The target was arsenate reductase from Gammaproteobacteria.

Target sequence: METMRVLFLCTGNACRSQMAEGWARELAGDIIKIKSAGIEAHGQNTHAINVMNEVGIDISQQESIRINAEMLEWTDLLVTLCDNAEEQCPVISPHTMKLHLPLADPAKFRGTEEEVLAEFQEAREKVRQRVEYVIEQITASVKK

Starting nanobody, numbered sequentially along the chain: EVQLVESGGGLVQAGGSLRLSCVASGITSGLLMMAWYRQPPGNERDWVATILGDFTNYADSVKGRFTVSRDNAKNTLYLQMNSLEPEDTATYYCWDRIRDIWGQGTLVTVSS

All structures and outcomes here were predicted by a model, and none was measured experimentally.

The first variant combined L52P in the nanobody's CDR2 with I98M in CDR3. L52 had rested against target M4, L77 and M97, while I98 had touched target M1, E2 and M4 and shared a backbone hydrogen bond with E2. The pair ranked far lower than the parent, and no reliable binding pose emerged. Proline may have distorted CDR2 or covered the hydrophobic patch poorly, but the two mutations could not be judged separately.

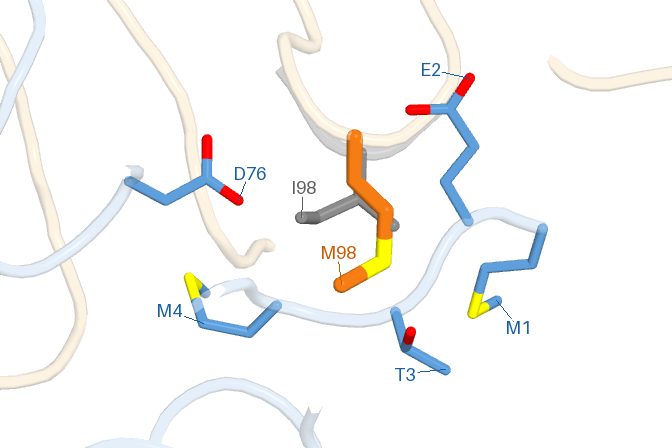
I98M overlaid on the parent's pose near target M1, E2, M4 and D76, with the old side chain gray, the new one orange and target residues blue. Only one of the repeated predictions is pictured each time, with dashes for its possible hydrogen bonds; a bond that most other predictions lack is treated as absent in the text.

M33Q changed a CDR1 methionine that lay against target M4, D76 and T96. This was a much poorer predicted binder, with no trustworthy placement on the target. Glutamine is about as long as methionine, so the likely problem was putting a polar amide into a partly buried, greasy spot.

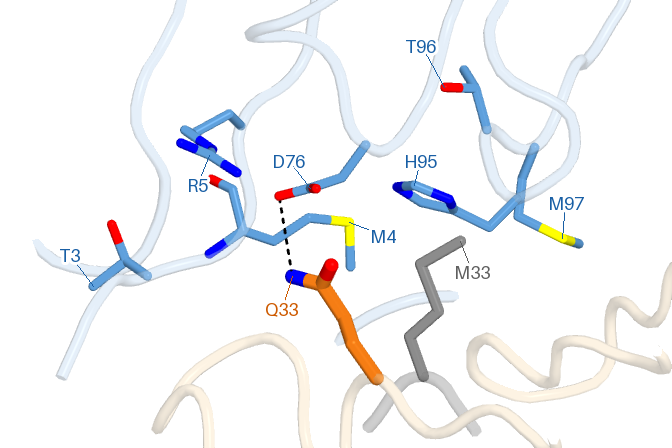
M33Q with target M4, D76, T96 and M97.

Still on the starting design, L52Q replaced the CDR2 leucine that met target M4, L77 and M97. The predicted effect was strongly negative, and the binding geometry became uncertain. All three partners are hydrophobic, so an amide would probably give up its water without finding good hydrogen bonds in return.

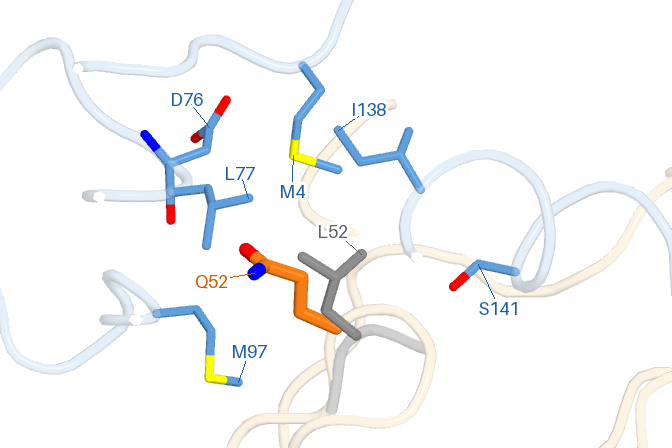
L52Q overlaid on the parent's pose, among target M4, L77, M97 and I138.

F55K put lysine in place of the CDR2 ring that spanned target M97, L99, Y133 and Q137. The variant ranked far lower and could not be placed with confidence. A plausible cause was the positive charge, which had no acidic partner among those residues.

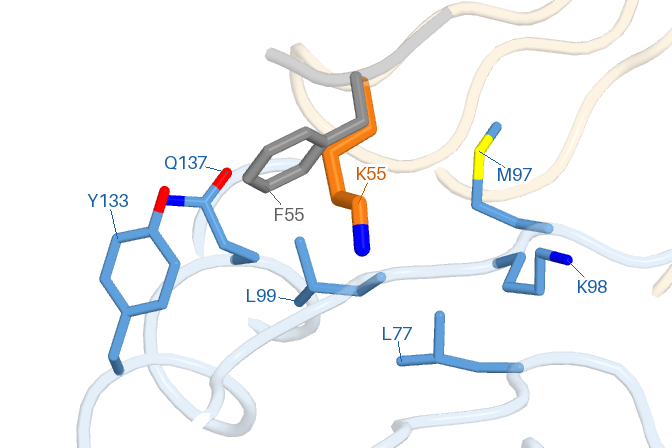
F55K overlaid on the parent's pose, beside target M97, L99, Y133 and Q137.

In CDR3, R97L exchanged an arginine that formed salt bridges with target E2 and D76 while sitting near the like-charged target R5. The result was a poorer predicted binder without a dependable pose. Leucine presumably gave up the ionic contacts and supplied too little in their place.

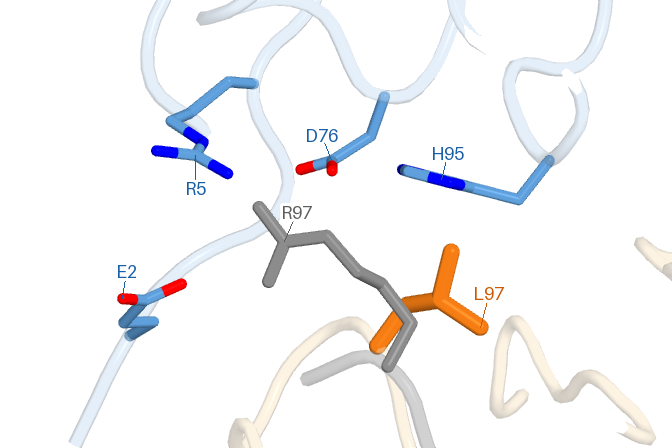
R97L with target E2, R5, D76 and H95.

W95R altered the CDR3 tryptophan that leaned on target H95. It ranked lower, so the starting design remained the parent. The pose was too uncertain to read new contacts from, but a broad aromatic face probably suited the histidine better than a flexible, charged side chain did.

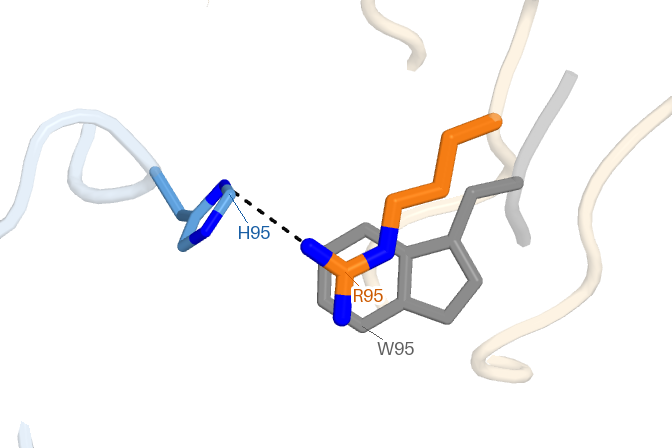
W95R next to target H95.

N57Q added one methylene to a CDR2 residue that touched target M97. The modelled interface improved, and this variant became the parent. Q57 kept that contact and formed hydrogen bonds to the backbone of target T96 and K98, while binder I98 picked up target D76. The extra length likely brought the amide within reach of the exposed backbone groups of the target strand.

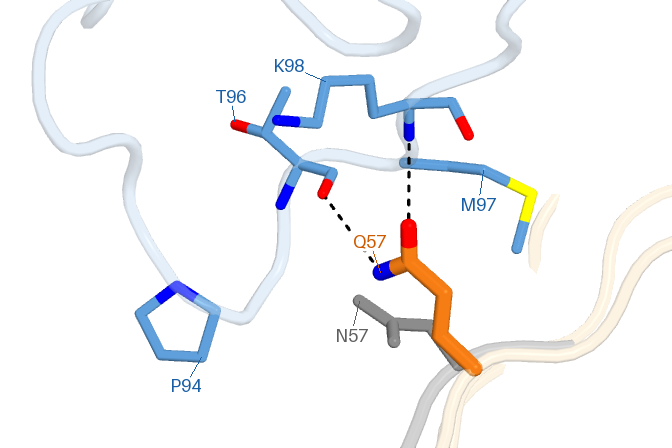
N57Q with target P94, T96, M97 and K98.

L32V shortened a CDR1 residue that, in this parent, contacted target V142 and hydrogen bonded through its backbone to target S141. The predicted effect was positive, and the mutation was carried forward. V32 only grazed target M4, I138 and S141. Elsewhere, binder T50 gained a hydrogen bond to the backbone of target H95, and binder I98 traded target D76 for M1. Valine's own contacts did not explain the gain, though a smaller residue may have let the nanobody settle differently.

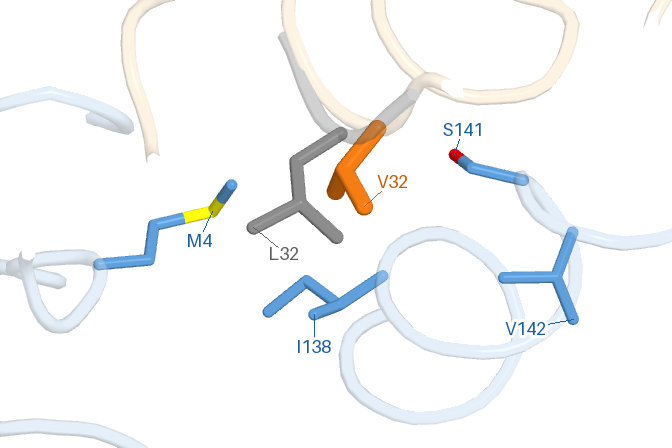
L32V with target M4, I138, S141 and V142.

R97G and I98V came together in CDR3. R97 had a salt bridge to target D76 and lay near target R5, while I98 touched target M1 and M4 and paired its backbone with that of E2. The variant fell far below the parent in the ranking, with no credible pose. Removing one side chain and trimming the next may have both stripped away contact and loosened the loop, though the share of each was unknown.

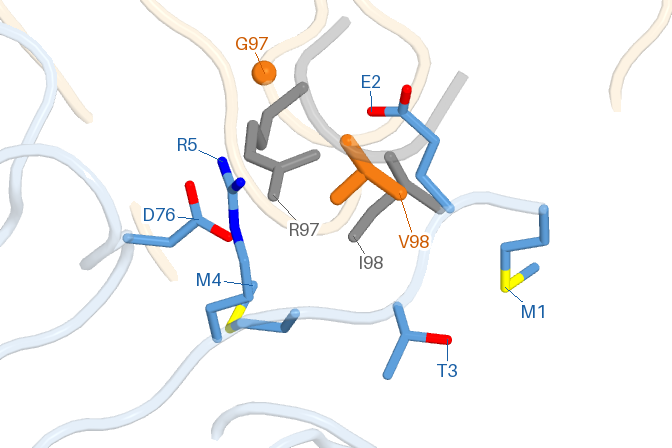
R97G and I98V with target M1, E2, M4, R5 and D76.

Another CDR3 pair, I98Y and R99I, changed that same isoleucine, with its contacts to target M1, E2 and M4, and an arginine that only brushed target M1. The modelled interface deteriorated. Y98 lay along target E2, T3 and M4 without the backbone hydrogen bond, and I99 found no consistent partner. The bulky ring may have pushed the two backbones apart, although R99I could also have contributed.

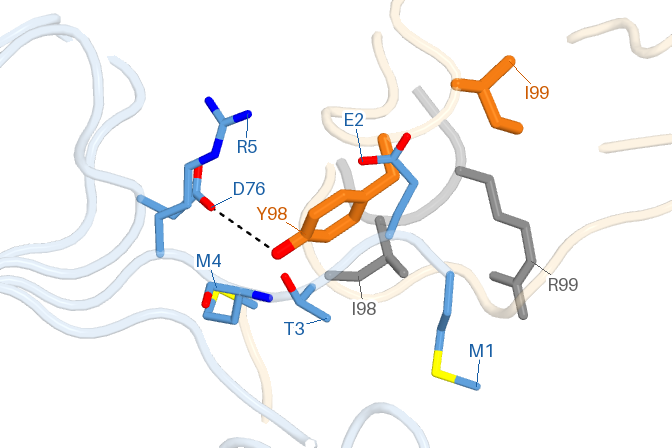
I98Y and R99I with target M1, E2, T3 and M4.

L52F and F55N were made together in CDR2. In the parent, L52 met target L77 and M97, and F55 covered target M97, L99, Y133 and Q137. This variant was a better predicted binder, and both mutations were kept. F52 reached target M4, Q137 and I138 as well as L77 and M97, while N55 touched target L99 and hydrogen bonded to Y133 and Q137. Binder V32 and M33 gained contact with target M4 and M97 respectively, and binder R97 bonded to the backbone of target T75. Binder T50 lost its hydrogen bond, and I98 lost target M1.

The ring at 52 probably filled the hydrophobic patch between strand and helix more fully, as proline and glutamine could not. Neutral asparagine at 55 may have suited the polar rim in a way lysine had not. Neither mutation was tested alone, so the credit belonged to the pair.

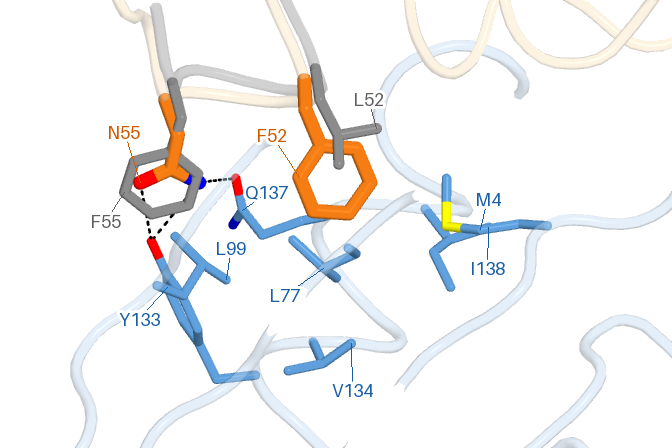
L52F and F55N with target M4, L77, L99, Y133, Q137 and I138.

T50V swapped a hydroxyl for a methyl on a CDR2 residue adjoining target M97. It ranked lower than the new parent. V50 made only faint contact with that methionine, and binder Q57 lost its bond to target T96. Binder N55 gained target M97 but lost L99 and its bond to Q137. Since threonine and valine are nearly the same shape, the hydroxyl may have helped position CDR2, even though it had no hydrogen bond to the target in this parent.

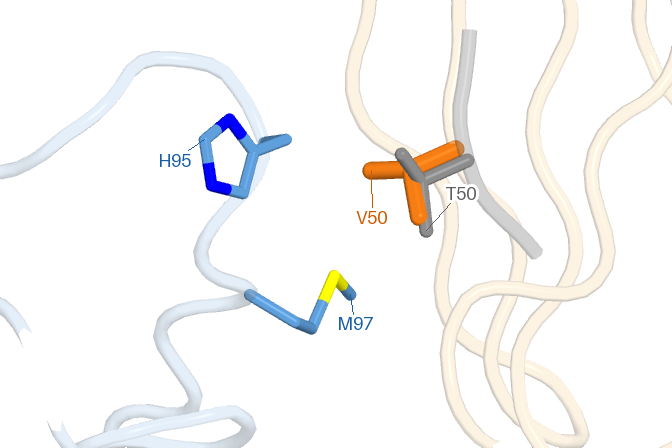
T50V beside target H95 and M97.

The next variant paired D54E in CDR2 with R97M in CDR3. D54 had touched target Q137 and bonded to it through the backbone, while R97 held the salt bridge with target D76 and the bond to target T75. The modelled interface improved, making this the parent. E54 retained the Q137 interactions and extended to target Y133, adding a hydrogen bond, and the binder's new M97 settled against target H95. Framework Y37 also met that histidine, and binder T50 regained its bond to the H95 backbone. Binder N55 gained target M97 and lost its bond to Q137.

The salt bridge was therefore dispensable in this setting. Flexible methionine may have found a fit that branched leucine could not, but glutamate's longer reach could equally have driven the gain.

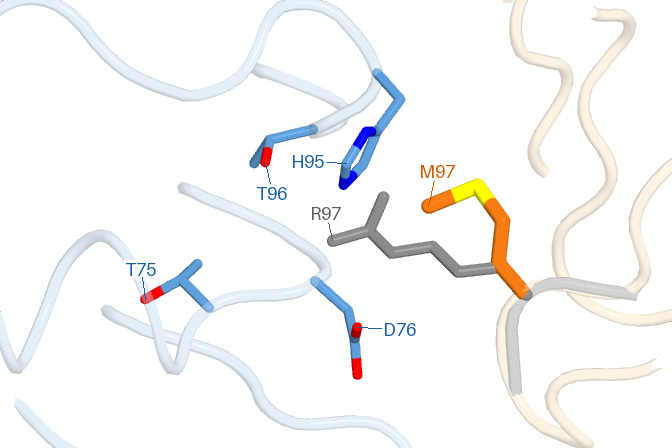
R97M with target T75, D76, H95 and T96.

G53A added a methyl group to a CDR2 glycine that lightly touched target Q137 and S141. The predicted effect was negative. A53 pressed on target Q137, and binder V32 shifted from target I138 to S141. Binder F52 lost a contact with target L99, and E54 lost its hydrogen bond to target Y133. Glycine probably allowed a close approach or a backbone shape on which its neighbours depended.

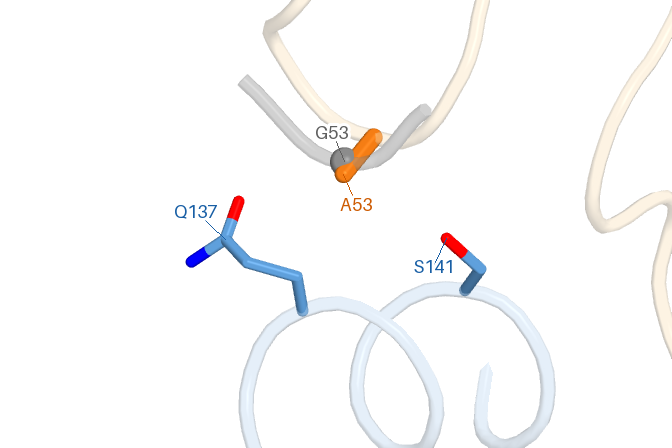
G53A with target Q137 and S141.

S29G removed a CDR1 side chain that only skimmed target V142. The ranking was essentially unchanged, and the parent was retained. G29 made the same marginal contact, suggesting that the serine contributed little.

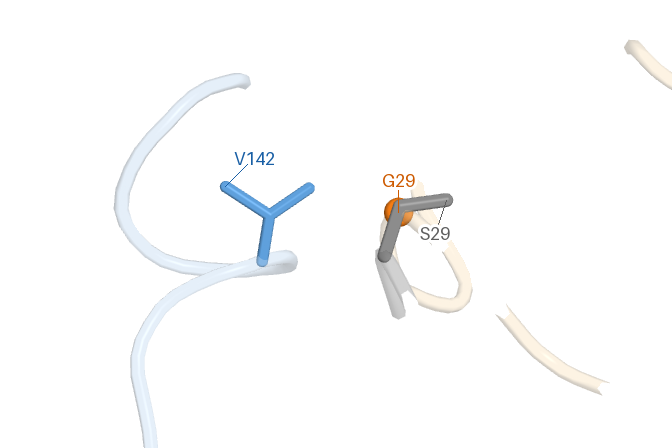
S29G near target V142.

The best design overall carried L32V, L52F, D54E, F55N, N57Q and R97M. It ranked far higher than the starting nanobody, and its interface was predicted with confidence.

Final sequence: EVQLVESGGGLVQAGGSLRLSCVASGITSGLVMMAWYRQPPGNERDWVATIFGENTQYADSVKGRFTVSRDNAKNTLYLQMNSLEPEDTATYYCWDMIRDIWGQGTLVTVSS

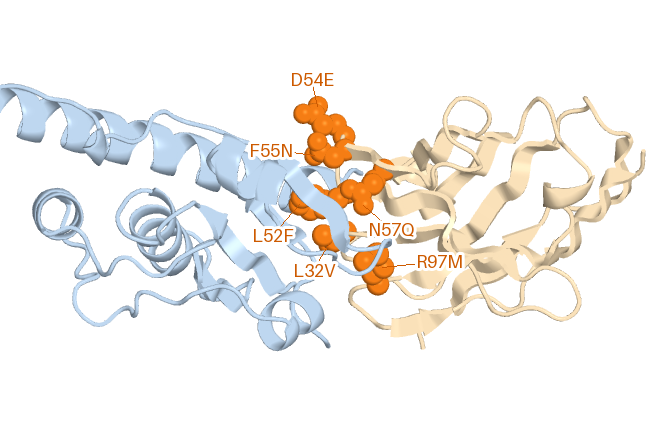
The final complex, with the target pale blue, the binder pale orange and side chains that differ from the start as orange spheres.

Against this target, the predictions favored a hydrophobic centre, with binder M33 and F52 over target M4, L77 and M97, and the ring extending to L99 and I138. Around it they favored polar side chains of the right reach: Q57 and T50 for the target backbone between P94 and K98, and E54 and N55 for target Y133. Target H95 was surrounded by binder Y37, W47, W95 and M97, while binder I98 covered the target's N-terminal segment. Valine was preferred to leucine at binder position 32, and glycine to alanine at 53. The choices at 52, 54, 55 and 97 were supported only in pairs.

The predictions argued against glutamine at binder positions 33 or 52, a positive charge at 55 or 95, loss of the hydroxyl at 50, and leucine at 97. Proline at 52, glycine at 97 and replacements of I98 also ranked lower, though each appeared only alongside another mutation.